# Mutating a nanobody against an OmpA family protein

The surface this nanobody covers combines a helical face with a neighbouring loop, both presenting aromatic side chains. It belongs to an OmpA family protein from Sphingobacteriaceae. All structures and binding outcomes here come from computation, not measurement.

Target sequence: MIRPFFYAVLVTCTVLLSCKSKKNIADSSVASQPASDVQYDAYRNKLPNTQVVRSEQSIKVTFDSEILFPTNSSYLTEKAKADIKKLAEVIKQQGDVKIVIEGHSDKTGTPEYNKWLSEKRAVSVKATLVSHGLTESSISTTGYGDTKPIADNRTPEGRAKNRRVELTITPVQ

Starting nanobody: EVQLVESGGGVVQPGGSLRLSCVASRIIFSLSDMAWYRQTPGNQRDWLATIPSDGRTFYADSVKGRFTVSRDNAKNTVYLQMNSLRPEDTALYYCRDNNNNYWGQGTLVTVSS

Structure prediction before any mutation:
């Protein structure tokens, strides 16, 4: 009966093969690198009057529009220009990045006007960042008007939260 | 330096009309978004109308249907046609280029009987 020698060899081979079959975790060597605590702290400490949120791959900075612009205007105040300069300084310390600038409004006014003004506001912020040495092609702008509320437009407090400019800053991999 | 010169103000009776002009210099007017504001004593300047470089028009609710903004790029001029004027329209009127923080002297409109 070849069966005893055959079973012994088969058992030995099975044990060795099971030791070799667990390599599926070795292919996880390329992973997204989230924003570090140091990067997050740099934004938060330099920009105390903004909301700074860290995500897995990016940092989001939110400005209230009334801090940046006069009512019904896309012209940055002198204080706003100084705040955007501080933001540019922090961003330049991060290496190569992509920046997405999104303008938002409350539901006061027409949708067409809100979309136009919110885009012009995002463009003003981009222009100021570029004037401080950021690369124009790394920055995109979109005006969403009133289509992406984050708070209740029926209350003054909710409308104030909706009137904002958001910047999403993502390291280039 | 950007210069904005408003003109065409005056005294008019209620229900009357005026046409304001604003001549701009030292800007690329064909690329500018132009706006009209007004101010009464002791108050902030109120936005009235905007005419972007693409020719769209936007109005504050208080003047929609009565005021018309227009532009002539060949003359570097923005206009405000004001119809059905009311005593509440009495103010100093300013034009503005959205690309700067510059205000001219304004032009006075007085609506009284």
């Amino acid at each position: 009966m070849i069966r005893p020698f055959f079973y012994a060899v088969l058992v030995t081979c099975t044990v060795l093969l099971s030791c070799k079959s667990k390599k599926n975790i070795a292919d996880s060597s390329v992973a997204s690198q989230p924003a570090s605590d140091v990067q997050y702290d740099a934004y938060r400490n330099k920009l105390p009057n903004t909301q700074v949120v860290r995500s897995e791959q990016s940092i989001k900075v939110t400005f209230d529009s009334e801090i940046l612009f006069p009512t019904n205007s896309s012209y940055l105040t002198e204080k706003a220009k100084a705040d955007i300069k501080k933001l540019a300084e922090v961003i330049k310390q991060q290496g190569d990045v992509k920046i997405v600038i999104e303008g938002h409004s409350d539901k006061t006014g027409t949708p067409e006007y809100n979309k136009w003004l919110s885009e012009k506001r995002a463009v003003s912020v981009k222009a100021t960042l570029v004037s401080h040495g950021l690369t124009e092609s790394s920055i995109s702008t979109t005006g969403y008007g009133d289509t992406k509320p984050i708070a209740d437009n029926r209350t003054p407090e909710g409308r104030a939260k909706n009137r904002r400019v958001e910047l999403t800053i993502t390291p280039v991999q | 330096e950007v210069q904005l010169v408003e003109s065409g103000g005056g005294v008019v009776q209620p229900g009357g009309s005026l046409r304001l002009s604003c001549v701009a210099s030292r800007i690329i007017f064909s690329l500018s978004d132009m706006a009209w504001y007004r101010q009464t004593p002791g108050n902030q300047r109120d936005w009235l109308a905007t005419i972007p470089s693409d020719g769209r028009t936007f109005y504050a609710d208080s003047v929609k249907g009565r005021f018309t903004v227009s532009r002539d790029n060949a003359k570097n001029t923005v206009y405000l046609q004001m119809n059905s004027l009311r005593p509440e329209d009495t103010a100093l009127y300013y034009c503005r280029d959205n690309n700067n923080n510059y205000w001219g002297q304004g032009t006075l409109v007085t609506v009284s009987s």

Numbering is sequential along each chain, not by an antibody scheme. Initially, binder Asp33, Thr50, Pro52, Arg56 and Phe58 surround the target's helical Trp116, and Asp33 forms a salt bridge with target Lys120. Binder Trp47 lies against Asn72 and Tyr113, and binder Asn101 against the loop's Tyr75.

Mutations are always in the binder, and their contact partners in the target. Each mutant is made from, and compared with, the best design so far.

## Pro52 to Thr, Asn99 to Asp, Asn101 to Gln

What happens when these CDR2 and CDR3 positions change together? The predicted effect is strongly negative. Originally Pro52 rests on Trp116, Asn101 rests on Tyr75, and Asn99 grazes Tyr75. The mutant has no reliable pose, and no single mutation can be blamed.

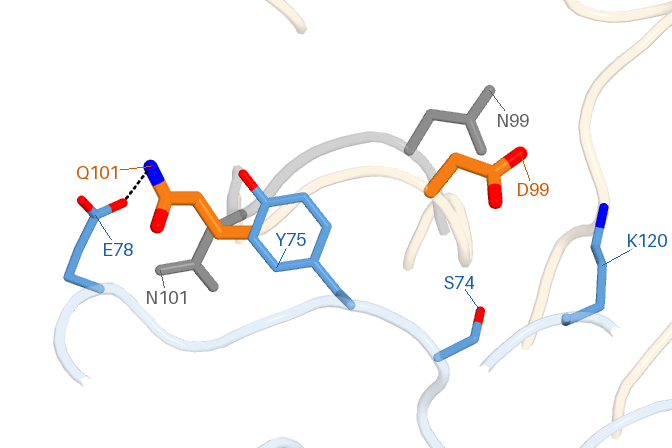
Asn99 to Asp and Asn101 to Gln near target Tyr75 and Lys120, with old side chains gray, new ones orange and target residues blue. Dashes in these pictures mark polar contacts in a single prediction; some don't hold up in repeat predictions, and the text doesn't count them.

## Asn101 to Ser

How does a smaller polar residue fare in CDR3? It is predicted to be damaging. Serine still lies against Tyr75, though it may cover less of the ring.

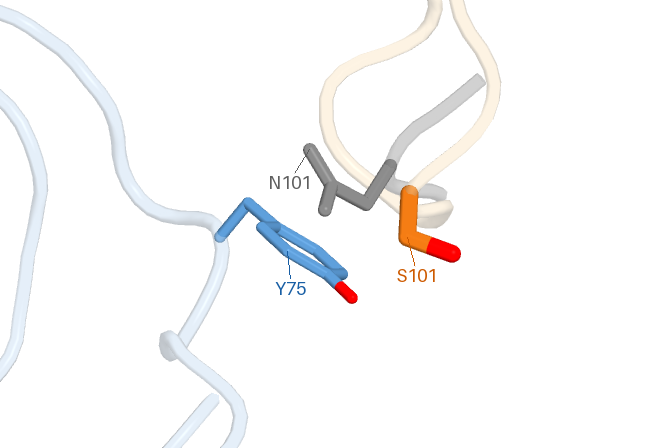
Asn101 to Ser beside target Tyr75.

## Thr50 to Val

Does it matter if this CDR2 hydroxyl becomes a methyl? The swap is predicted to be tolerated, with no clear change, and is not kept. Similarly shaped valine meets Trp116 as threonine does, suggesting that the hydroxyl is dispensable.

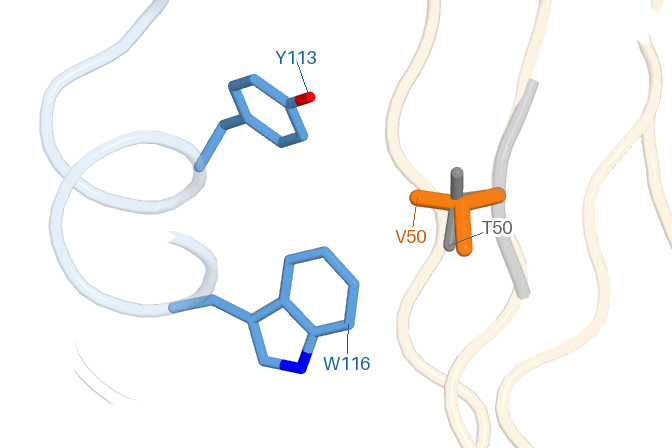
Thr50 to Val near target Tyr113 and Trp116.

## Asn101 to Trp

What does a large aromatic do here? Its predicted effect is negative. Tryptophan keeps the Tyr75 contact and adds Pro70, so the contacts do not explain the loss.

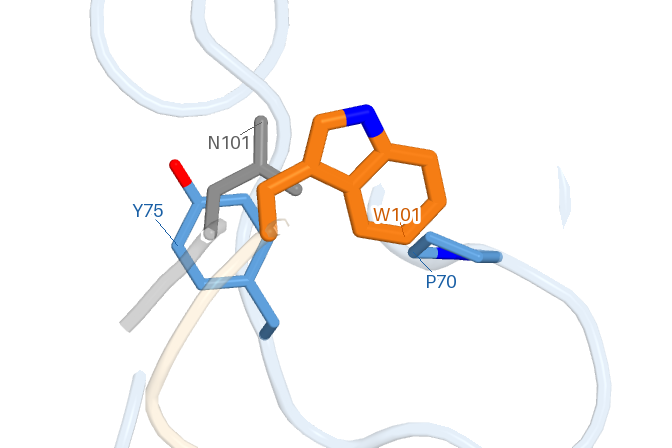
Asn101 to Trp with target Pro70 and Tyr75.

## Asp33 to Gln, Phe58 to His, Asn99 to Arg

What follows from changing all three CDRs? The combination is predicted to be severely damaging, and leaves the pose uncertain. It removes the charge paired with Lys120, replaces the phenyl ring against Glu112, Tyr113 and Trp116, and adds a positive charge to CDR3. Any of these could contribute.

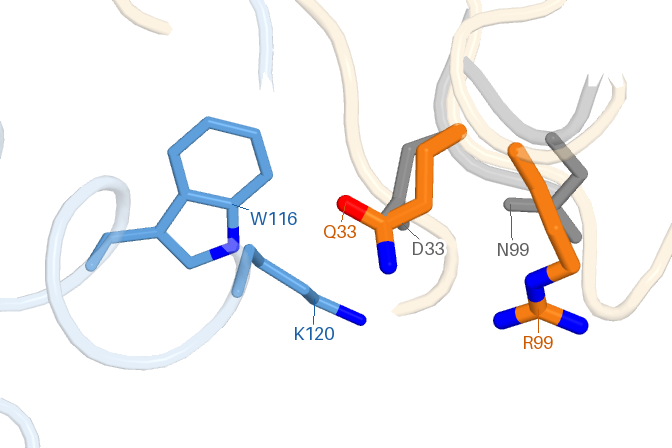
Asp33 to Gln and Asn99 to Arg, overlaid on the earlier pose near target Trp116 and Lys120.

## Phe58 to Gln

How does an amide compare with this CDR2 ring? The predicted effect is strongly negative. Phenylalanine spans Glu112, Tyr113 and Trp116, whereas glutamine yields no dependable pose. A flexible polar chain probably cannot replace that flat, nonpolar surface.

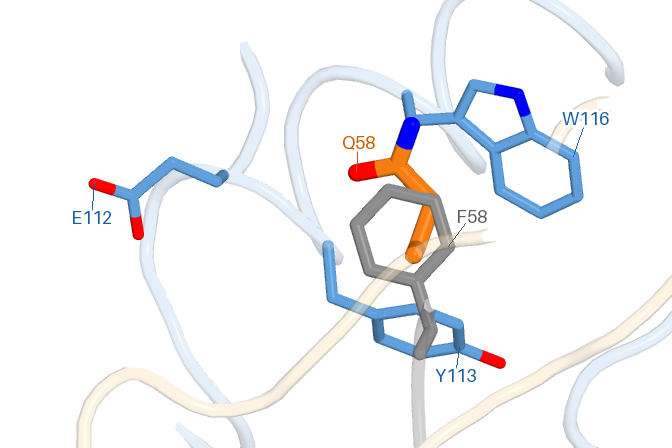
Phe58 to Gln by target Glu112, Tyr113 and Trp116.

## Asp33 to Gln, Phe58 to Arg, Asn99 to Pro

What does this trio do? It is predicted to be highly damaging, with no convincing placement on the target. The Lys120 salt bridge and the ring against the helix are both sacrificed, and proline may constrain CDR3. Their effects cannot be separated.

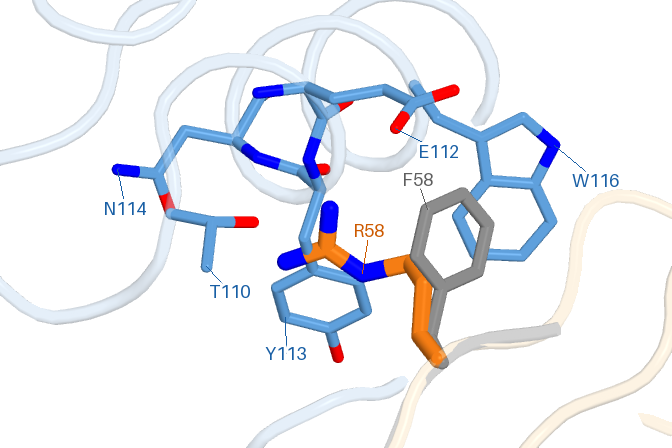
Phe58 to Arg, overlaid on the earlier pose by target Glu112, Tyr113 and Trp116.

## Pro52 to Met

How does a longer nonpolar chain suit CDR2? The predicted effect is sharply negative. Compact proline sits against Trp116, while the methionine mutant finds no settled pose, possibly because space there is limited.

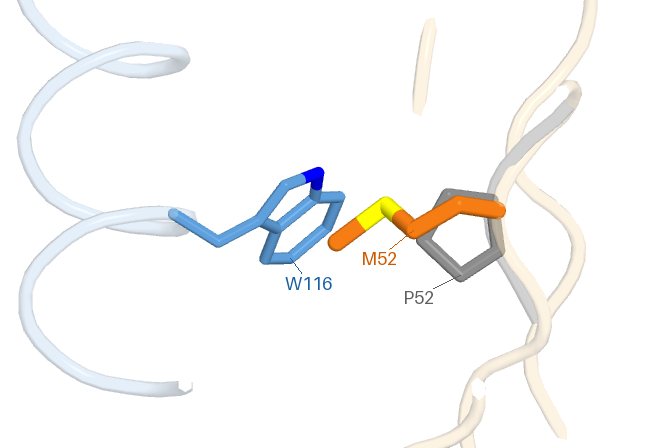
Pro52 to Met, overlaid on the earlier pose beside target Trp116.

## Pro52 to Tyr, Arg96 to Leu, Asn100 to Ile

What comes of adding these hydrophobic groups? They are predicted to be very damaging, and no trustworthy pose emerges. Tyrosine may crowd Trp116, where proline sits. However, CDR3 also loses Arg96, which brushes Ser73 and Tyr75, and Asn100, which brushes Tyr75, so the cause is unresolved.

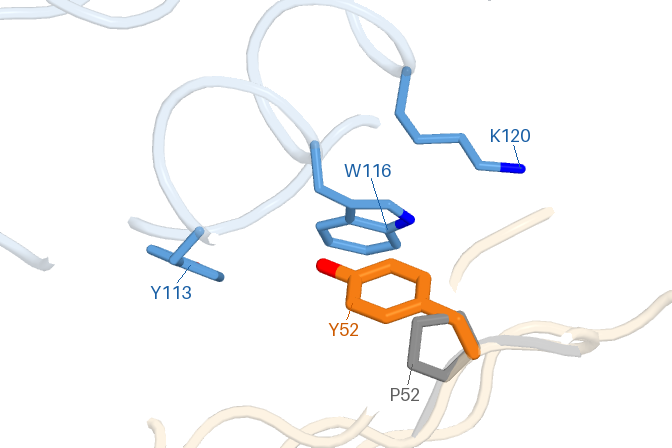
Pro52 to Tyr, overlaid on the earlier pose near target Tyr113, Trp116 and Lys120.

## Thr50 to Val, Asn98 to Glu, Asn99 to Asp

What happens when valine accompanies two CDR3 acids? The predicted effect is positive, and this becomes the best design so far, carrying all three mutations forward.

Asn98 only skims Ser74, Tyr75 and Trp116, whereas Glu98 hydrogen-bonds to Ser74 and lies against Trp116. Position 99 trades its faint Tyr75 contact for a salt bridge with Lys120. Val50 stays on Trp116. Since valine alone is neutral, the acids probably matter more, although neither is isolated here.

The pose also shifts. Binder Asp33 now hydrogen-bonds to Trp116 instead of packing against it, and leans on Lys120. Binder Tyr37 reaches Tyr75, while Arg56 leaves Trp116 and Asn101 leaves Tyr75.

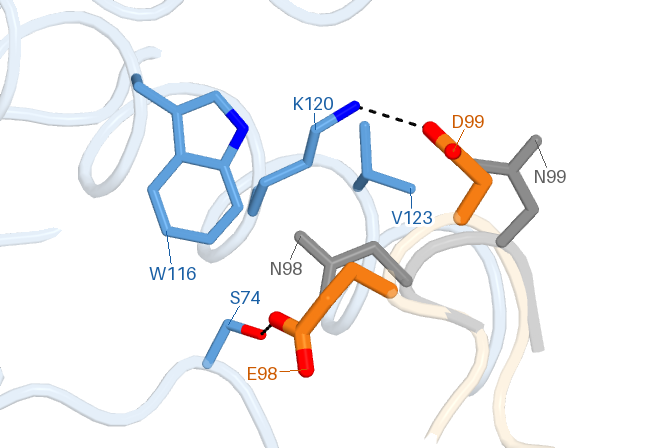
Asn98 to Glu and Asn99 to Asp near target Ser74, Trp116 and Lys120, with the old binder overlaid on the new pose.

## Arg96 to Asn

What does shortening this CDR3 residue do? It is predicted to be damaging. In the shifted pose, arginine hydrogen-bonds to Ser74 and lies along Tyr75. Asparagine holds no lasting contact, probably for lack of reach.

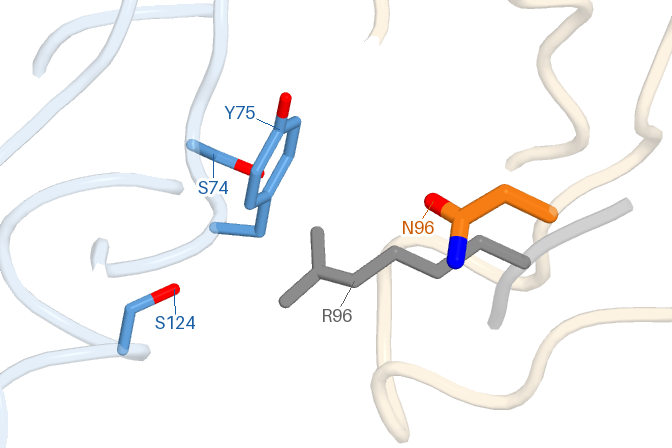
Arg96 to Asn near target Ser74 and Tyr75.

## Phe58 to Arg

How does arginine fare here on its own? The predicted effect is strongly negative, and the pose becomes unreliable. Although arginine might pair with Glu112, it apparently cannot replace a ring that also meets Tyr113 and Trp116.

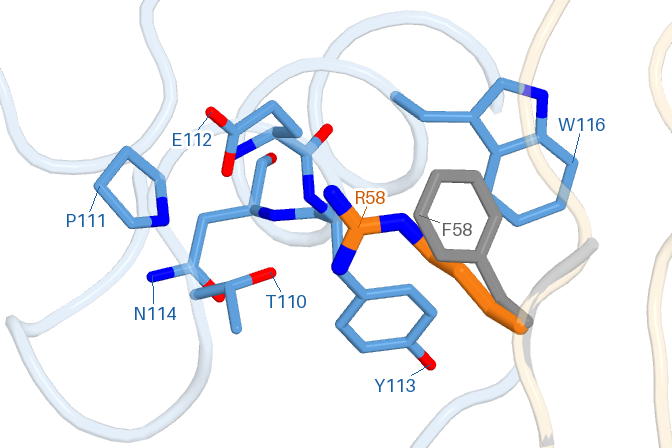
Phe58 to Arg, overlaid on the earlier pose by target Glu112, Tyr113 and Trp116.

## Pro52 to Thr

What does a small, branched residue do here? It is predicted to be highly advantageous, and is carried forward. Threonine only grazes Trp116, where proline packs firmly, so added contact cannot explain the gain. Removing proline's backbone constraint without methionine's length may let CDR2 settle better.

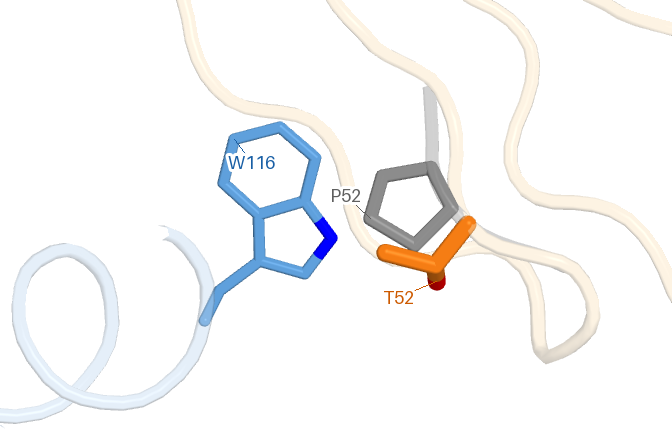
Pro52 to Thr beside target Trp116.

## Phe58 to Asn

How does a short amide serve in this spot? It is predicted to be severely damaging. With the ring against Glu112, Tyr113 and Trp116 gone, no credible pose remains, again suggesting a need for broad nonpolar contact.

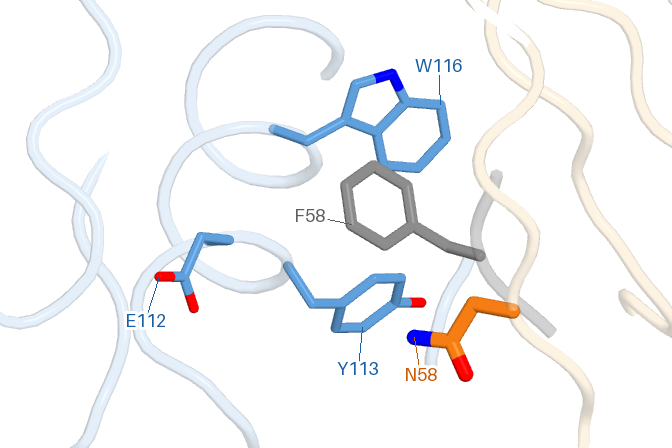
Phe58 to Asn by target Glu112, Tyr113 and Trp116.

## Asp33 to Ser

What if this CDR1 acid becomes a hydroxyl? The predicted effect is very negative. Aspartate hydrogen-bonds to Trp116 and both packs and pairs with Lys120. Serine merely rests on Trp116, as Thr52 now does too. Losing the salt bridge and hydrogen bond is the likely cost.

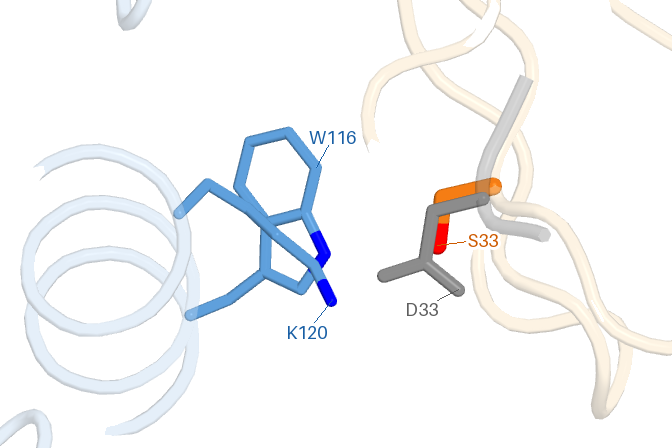
Asp33 to Ser with target Trp116 and Lys120.

## Asn101 to Gln

What difference does an extra methylene make? The mutation is predicted to be advantageous, and joins the best design so far. Asparagine has no stable partner in this pose, while glutamine reaches the helix at Ser124 and Ala127, plausibly through its added length.

Thr52, Asp99 and Gln101 are now all present, although together they are predicted to be severely damaging in the starting nanobody. Their value seems to depend on Glu98, Val50 or the accompanying pose.

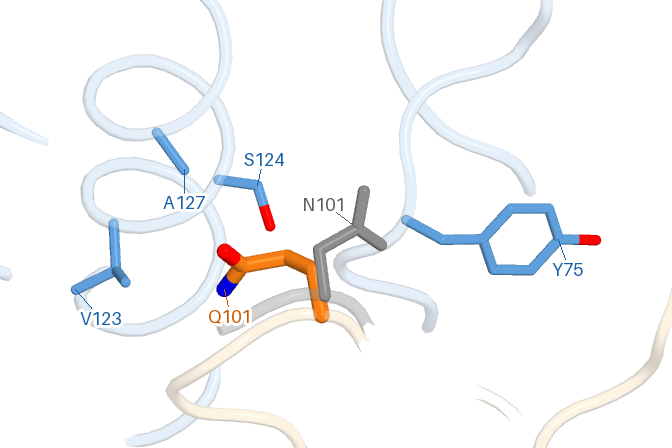
Asn101 to Gln near target Ser124 and Ala127.

## Asp33 to Asn, Arg56 to Ser, Arg96 to Phe

What results from removing these three charges? The predicted effect is strongly negative, with no dependable pose. Arg56 has no persistent contact to lose, but Asp33 engages Trp116 and Lys120, and Arg96 engages Ser74 and Tyr75. The single mutants at 33 and 96 make those positions the likelier causes.

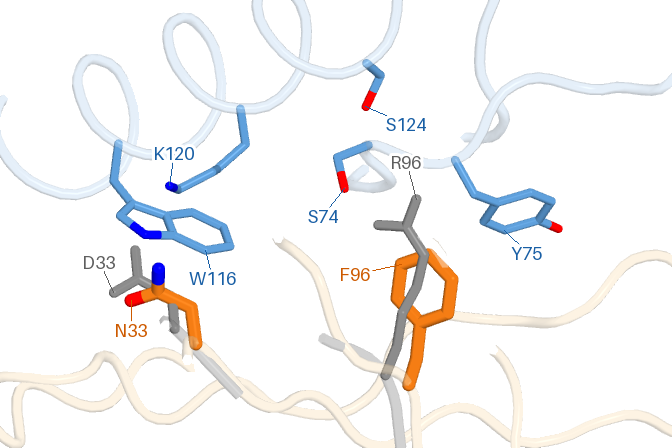
Arg96 to Phe and Asp33 to Asn near target Ser74, Tyr75, Trp116 and Lys120.

## Glu98 to Val

How does a nonpolar residue compare with this CDR3 acid? It is predicted to be highly damaging. Valine retains Trp116 but loses the Ser74 hydrogen bond and the Lys120 contact. The pose moves: binder Asp33 and Thr52 press on Trp116, while framework Gln44 leaves Pro70 and Arg45 loses its packing and backbone hydrogen bond with Tyr75. Glutamate may therefore position the nanobody across both loop and helix.

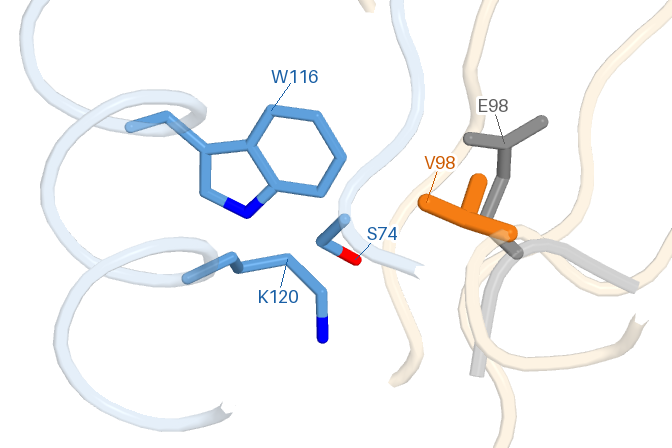
Glu98 to Val near target Ser74, Trp116 and Lys120, with the old binder overlaid on the new pose.

## The resulting design

The best design overall carries Thr50 to Val, Pro52 to Thr, Asn98 to Glu, Asn99 to Asp and Asn101 to Gln. It is predicted to bind far better than the start, with a confidently modelled interface.

Final nanobody: EVQLVESGGGVVQPGGSLRLSCVASRIIFSLSDMAWYRQTPGNQRDWLAVITSDGRTFYADSVKGRFTVSRDNAKNTVYLQMNSLRPEDTALYYCRDEDNQYWGQGTLVTVSS

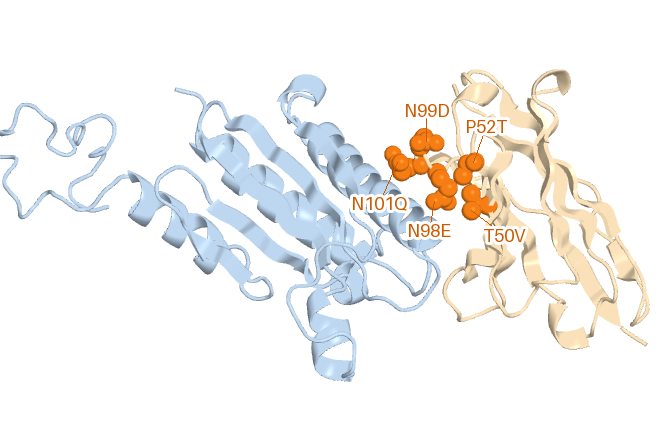
The final complex, with the target pale blue, the binder pale orange and mutated side chains as orange spheres.

## What this target wants

On the helical face, the predictions favor binder Phe58 against Glu112, Tyr113 and Trp116, with Trp47 beside Asn72 and Tyr113. Near Trp116, they favor compact residues: valine or threonine at 50 and, in the shifted pose, threonine at 52. Around Lys120 they favor acids, with Asp33 and Asp99 forming salt bridges and Glu98 also reaching Ser74. Gln101 extends the contact to Ser124 and Ala127.

On the loop, they favor a long hydrogen-bond donor, Arg96, at Ser74 and Tyr75. Framework Tyr37, Arg45 and Trp103 also gather around Tyr75, and Gln44 meets Pro70, though these positions are untested.

The predictions argue against polar or charged replacements for Phe58, long side chains at 52, shortening Arg96, and removing the acids at 33 or 98. They also caution against judging a mutation by added contacts alone, or apart from its neighbours.